# Designing a minibinder for a ClbS/DfsB family protein

The target is a ClbS/DfsB family four-helix bundle protein from Actinomycetota.

Target sequence: MSAMGHERIASAATDGLSKLLAVTDAHPGEGLGDAYLGRTTTDVLAHVHAWHALFEGWIAAHQEGGSVPYPAEGYSWKELDSLNEALYKAHAGRSYESVKDALLESHQMVMSLVAQIPESELVEVSRYEWLGDESLGDIAHECLGAHYEWALGILEAAGLT

Starting binder: MSEEEIVERLREILLELIKEFIEQNPSEDEFFDLYMRIVSSVFRAMDKGKSDYVELFRSLRAELTRLYREKNQ

The predicted pose of the binder on its target:
């Protein structure tokens, strides 16, 4: 059984998002220098939002019973740099408010998807071949609370916290 | 030593540390704290594009969870 059931996932996600947005709302569109490839607080939020969208796609494909593009269509986990660059380019130039609205919407969608998965299915490890030894709960936390903590770490390295 | 050899040496060391941690009968809070620290390492590896380290830390998270459950059954 994974450590990541409904309560732990939701608590970490809600707390993490609140802390993250408190910082980025105070520094909308601000440059992050070497802490994040010369990108901005908007780009940090867009990155997290893009991974929400990947998670939504994984769950949709999983529920349809077909192959799951994991982490993404056309990318393996050995191609993370290329995937992250493509995700960055897909959102580059968007306004802070547009990306923040998208992030809030995708956060709610992922939270809803996770809430609809039975606890036993969420915590079971090694249940699905595309996840290897992981559970759905582990991957949900990676896209939610863990991603918000990563983003906060970037902002801290940039001196914004 | 090659990067692959470094990662495999690190895997061996970290697995032994996880086994020692479990042998000390950690509380649920102690288990969860270590679990979250490993997740942080997964993200640092993802951020730097180090896919072999991503795989390493994900495997350590899975093994920690497995050993904890076995010890507490």
């Amino acid at each position: 059984m994974s450590a990541m059931g409904h309560e732990r996932i939701a608590s970490a996600a809600t707390d993490g998002l609140s802390k993250l947005l408190a910082v980025t709302d105070a520094h909308p569109g601000e440059g992050l220098g070497d802490a994040y490839l010369g990108r901005t607080t908007t780009d940090v939020l867009a990155h997290v939002h893009a991974w929400h969208a990947l998670f939504e796609g994984w769950i949709a494909a999983h529920q349809e019973g077909g192959s799951v593009p994991y982490p993404a269509e056309g990318y393996s986990w050995k191609e993370l740099d290329s995937l992250n660059e493509a995700l960055y380019k897909a959102h580059a130039g968007r306004s802070y408010e547009s990306v923040k609205d998208a992030l809030l919407e995708s956060h709610q969608m992922v939270m809803s998807l996770v809430a609809q998965i039975p606890e036993s299915e969420l915590v079971e490890v090694s249940r699905y071949e595309w996840l290897g030894d992981e559970s759905l709960g582990d991957i949900a936390h990676e896209c939610l609370g863990a991603h918000y903590e990563w983003a906060l770490g970037i902002l801290e390295a940039a001196g914004l916290t | 030593m090659s990067e692959e050899e470094i990662v495999e040496r690190l895997r061996e060391i970290l697995l032994e540390l996880i086994k020692e941690f479990i042998e000390q009968n950690p509380s649920e809070d102690e288990f969860f704290d270590l679990y979250m620290r490993i997740v942080s390492s997964v993200f640092r590896a993802m951020d730097k594009g180090k896919s072999d380290y991503v795989e390493l830390f994900r495997s350590l998270r899975a093994e920690l969870t497995r050993l904890y459950r076995e010890k507490n059954q």

All structures here are modeled, and the effects on binding are estimates that no experiment has tested.

## Round 1

What does A62→E, in the binder's helix 3, do?

Prediction: The edit is expected to hurt binding badly. A62 rests against target loop residue D133, and with glutamate the binder has no reliable placement. The site may have little room for a larger side chain, and neighboring acids could also repel.

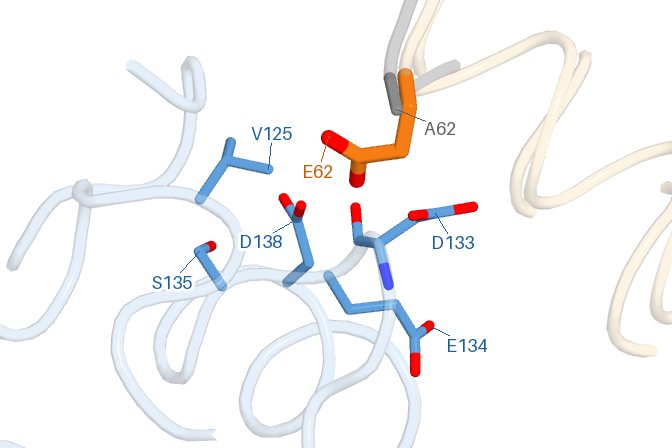
A62→E near target D133 and E134, with the old side chain gray, the new one orange and target residues blue. Throughout, dashed lines are the polar contacts of just the one model drawn; the discussion ignores those that don't recur across predictions.

## Round 2

How does R69→L, late in binder helix 3, fare?

Prediction: It is expected to help greatly. Arginine touches target M1 and hydrogen-bonds to its backbone, whereas leucine lies against target A3, a small nonpolar partner that plausibly suits it better. Elsewhere, binder D29 gains a salt bridge to target R8, binder F32 reaches target S2, and binder D47 hydrogen-bonds to target W150. This design becomes the baseline.

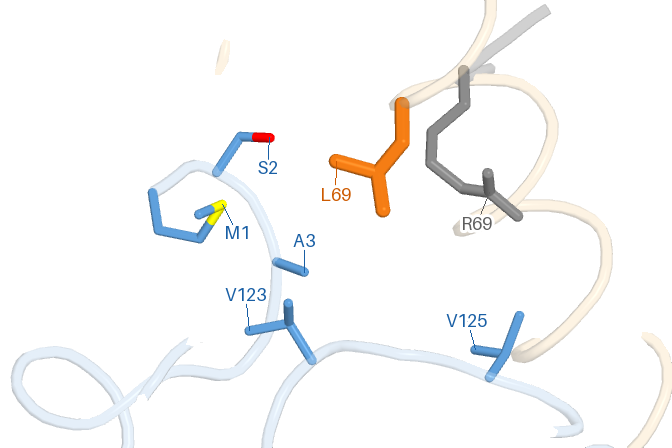
R69→L with target M1, S2 and A3.

## Round 3

What follows from F32→L in binder helix 2?

Prediction: Expect it to hurt considerably. F32 covers target S2, A3, M4 and R8, and the leucine variant cannot be positioned with confidence. The broad, flat ring probably spans this patch as a smaller side chain cannot.

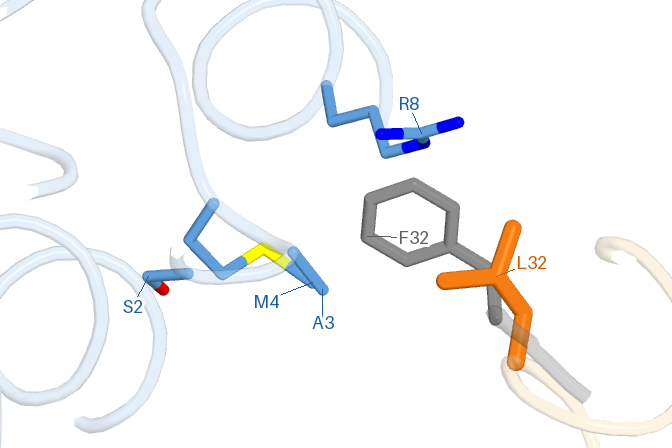
F32→L with target S2, A3, M4 and R8.

## Round 4

What is the effect of E28→K in binder helix 2?

Prediction: This charge reversal is expected to hurt severely. E28 forms a salt bridge with target R8. Lysine would put like charges together, which may be why the modeled complex becomes uncertain.

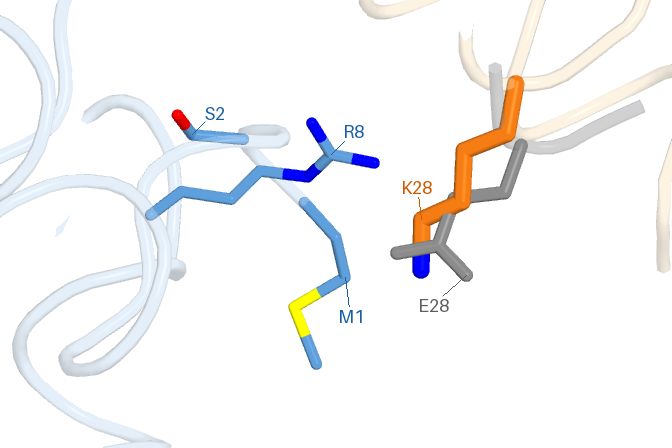
E28→K near target R8.

## Round 5

How does the binder respond to F32→I?

Prediction: Isoleucine is also expected to hurt a great deal. It keeps target A3 and R8 but gives up S2 and M4. Despite new contacts elsewhere, binder D29, D47 and T65 lose their links to target R8, W150 and V125, respectively. Together with round 3, this suggests that position 32 needs the ring's shape as well as nonpolar character.

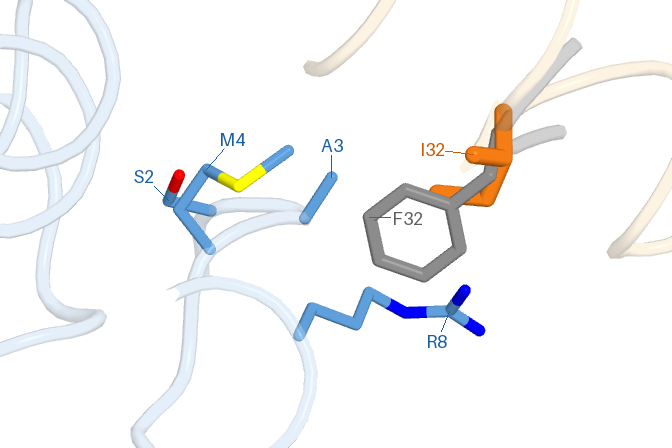
F32→I with target S2, A3, M4 and R8.

## Round 6

What about Y35→S in binder helix 2?

Prediction: It is expected to hurt substantially. Y35 leans on target M4 and hydrogen-bonds to target D138, while the serine variant has no dependable pose. Serine retains a hydroxyl but is probably too short to do either job.

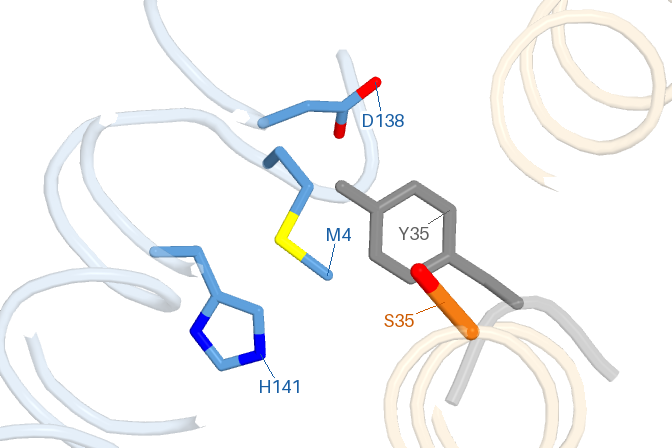
Y35→S with target M4, D138 and H141.

## Round 7

What happens with R61→K in binder helix 3?

Prediction: Although the charge is preserved, this edit is expected to hurt badly. R61 bridges target E134 and E142 and lies along D138. With lysine, the binder's placement is unclear. Arginine's wide, flat tip likely engages several acids better than lysine's single amine.

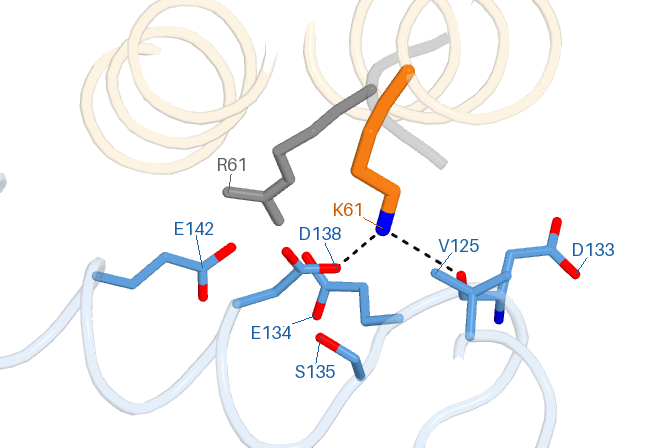
R61→K with target E134, D138 and E142.

## Round 8

How does D47→Y, in binder helix 2, compare with the baseline?

Prediction: Tyrosine is expected to hurt heavily. D47 hydrogen-bonds to target W150, and no convincing complex emerges after the edit. A bulky ring may crowd the spot where a short carboxylate accepts that bond.

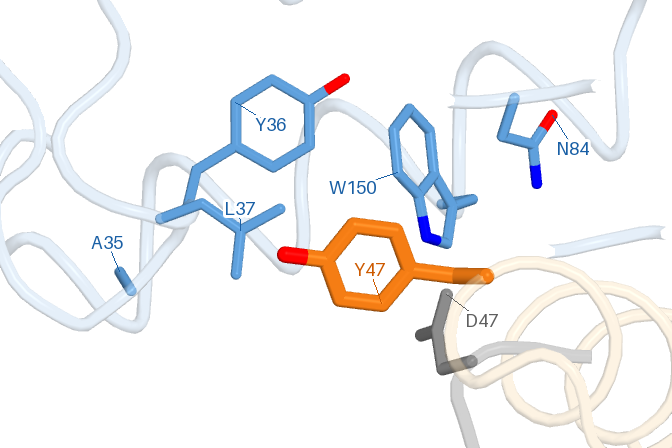
D47→Y near target L37, N84 and W150.

## Round 9

What does V39→I do in binder helix 2?

Prediction: Expect this edit to hurt markedly. Valine only grazes target A146, and isoleucine grazes both E142 and A146. Binder L69 picks up target M1, but binder F32 loses target S2 and binder E55 loses its salt bridge to target K78. The extra methyl may shift the helix, though these contacts do not fully explain so large an effect.

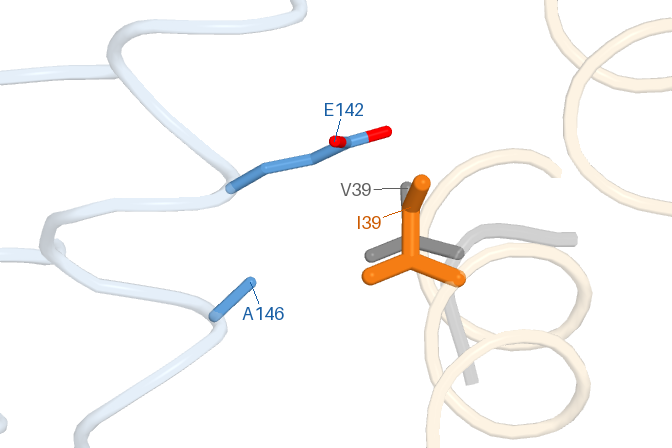
V39→I with target E142 and A146.

## Round 10

What comes of R58→L in binder helix 3?

Prediction: The edit is expected to hurt sharply. R58 lies against target W77 and forms salt bridges with target E134 and E142. Leucine cannot pair with those acids, a likely reason that the variant finds no well-defined position.

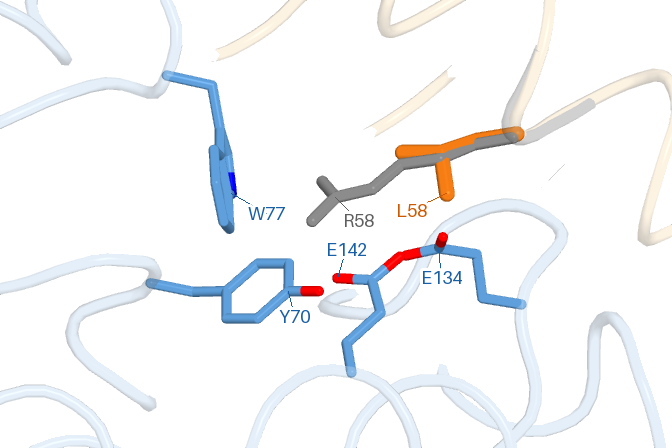
R58→L, laid onto the baseline's pose, with target W77, E134 and E142.

## Round 11

How does A62→R fare in the binder?

Prediction: It is expected to hurt greatly. Arginine gains salt bridges to target D133 and E134 but gives up alanine's contact with V125. The links that binder D29, F32 and D47 gained in round 2 also disappear, while binder T65 and L69 gain target S2 and M1. Since both charges fare poorly here, bulk is the likelier problem.

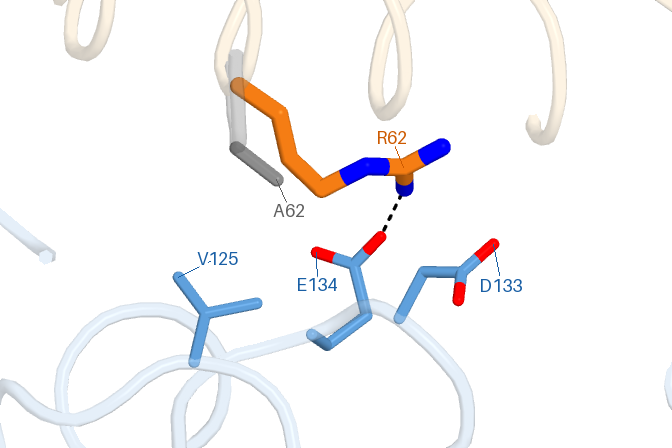
A62→R with target V125, D133 and E134.

## Round 12

And A62→H at the same binder position?

Prediction: Histidine, too, is expected to hurt badly. Alanine nestles against target V125 and D133, whereas the histidine variant cannot be placed reliably. An acid, a base and a ring now all point to limited space.

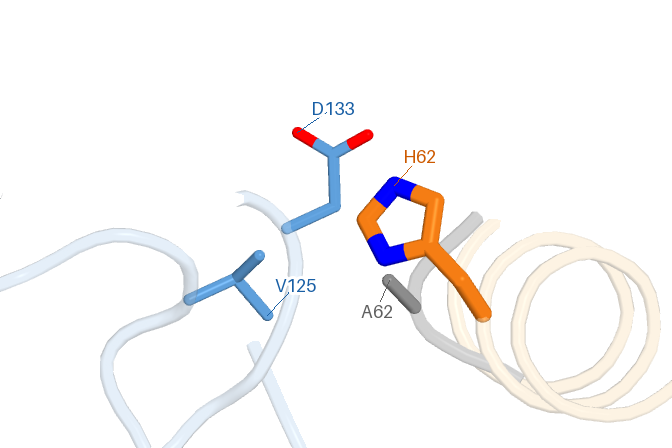
A62→H with target V125 and D133.

## Round 13

What is the effect of E55→I in binder helix 3?

Prediction: This edit is expected to help. It trades a salt bridge with target K78 for contact with both W77 and K78, whose ring and long carbon chain plausibly suit a nonpolar partner. Binder V54 also reaches target L80, and binder R58 hydrogen-bonds to target Y70, although binder R61 lies less closely against target E142. The baseline now carries L69 and I55.

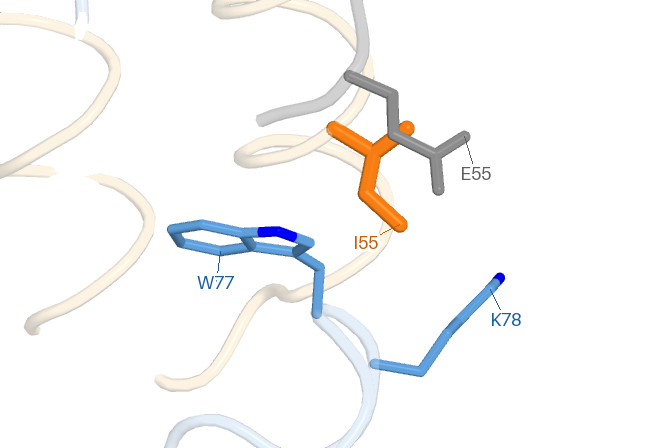
E55→I with target W77 and K78.

## Round 14

What does R58→A do to the binder?

Prediction: Expect it to hurt severely. Alanine cannot replace arginine's links to target Y70, W77, E134 and E142, and the pose becomes uncertain. As with leucine, the missing long, positively charged side chain is the probable cause.

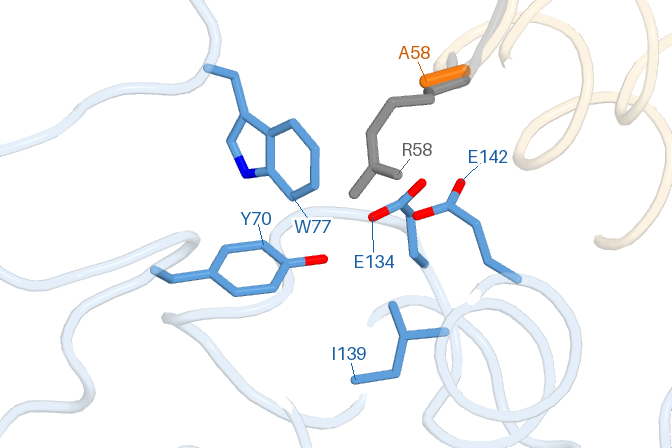
R58→A, laid onto the baseline's pose, with target Y70, W77, E134 and E142.

## Round 15

How does V42→M in binder helix 2 turn out?

Prediction: Methionine is expected to help. Like valine, it only brushes target E142, so its own contacts do not explain the gain. Binder M46 now meets target H47, which hints at an indirect adjustment in packing. M42 joins the baseline.

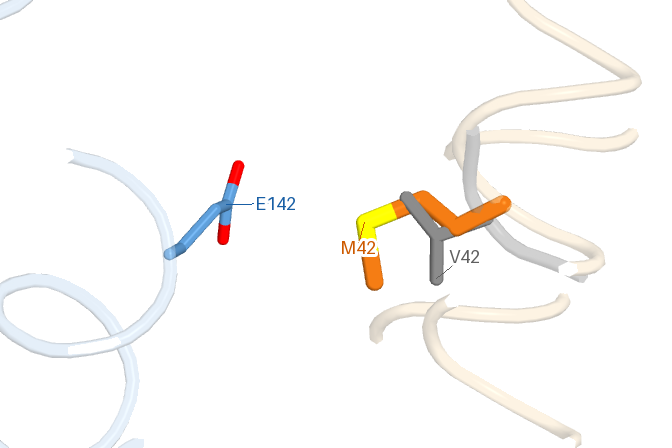
V42→M near target E142.

## Round 16

What follows from M36→I in binder helix 2?

Prediction: Binding is expected to stay about the same. Methionine touches target H141, while isoleucine has no consistent partner, so that contact appears dispensable. The baseline keeps M36.

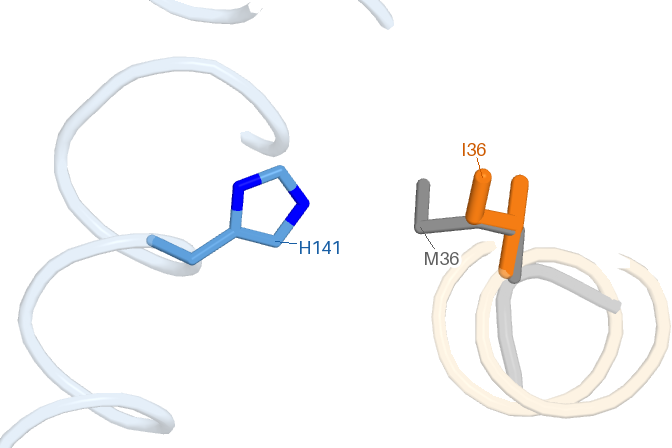
M36→I near target H141.

## Round 17

What happens with F43→A in binder helix 2?

Prediction: It is expected to hurt considerably. F43 fits against target helix residues E142, A146, H147 and W150, and alanine retains only W150. Binder M46 also loses target H47 and W150, and binder S51 loses its hydrogen bond to the target K78 backbone. The ring seems to support the surrounding interface.

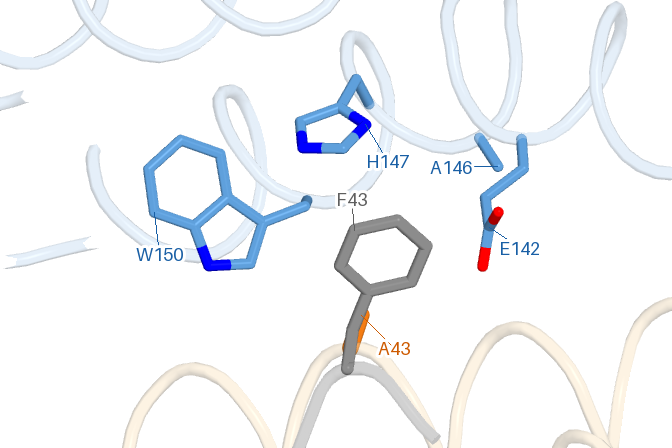
F43→A with target E142, A146, H147 and W150.

## Round 18

How does L69→M in the binder compare?

Prediction: Little change is expected. Leucine now touches target M1 and A3, while methionine touches A3 and V123. Either nonpolar side chain seems adequate, and the baseline keeps L69.

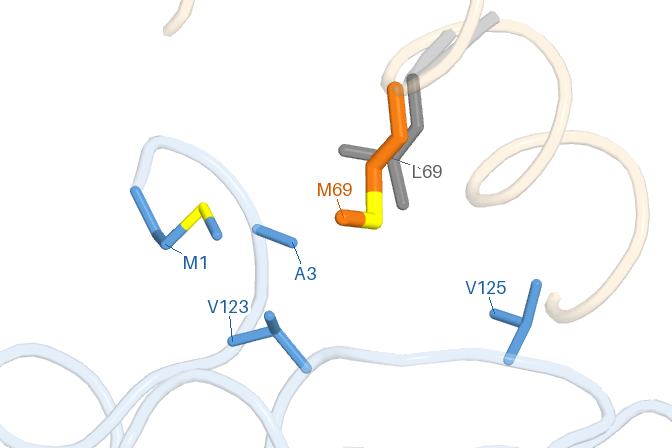
L69→M with target M1, A3 and V123.

## What this target wants

The best design carries R69→L, E55→I and V42→M, and is predicted to bind far better than the starting one.

Final binder: MSEEEIVERLREILLELIKEFIEQNPSEDEFFDLYMRIVSSMFRAMDKGKSDYVILFRSLRAELTRLYLEKNQ

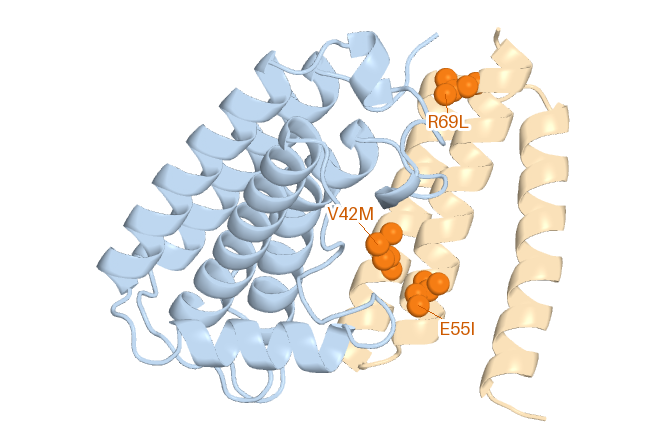
The final complex, with the target pale blue, the binder pale orange and side chains that differ from the start as orange spheres.

On binder helix 2, the predictions favor aromatic side chains: F32 against the target's N-terminal residues and R8, Y35 against target M4 and D138, and F43 against the target helix bearing H147 and W150. They also favor acids at binder positions 28 and 47, facing target R8 and W150.

On binder helix 3, they favor arginines at 58 and 61 for target E134 and E142. Nonpolar side chains are preferred at binder position 55, beside target W77 and K78, and at 69, near target A3, where leucine and methionine do about equally well. Back on helix 2, methionine is favored over valine at 42, while 36 accepts methionine or isoleucine.

The predictions argue against shrinking the binder's aromatic anchors, reversing the charge of E28, replacing R58 or R61, or adding bulk at 39, 47 or 62. At position 62, even new salt bridges do not make up for replacing the small alanine.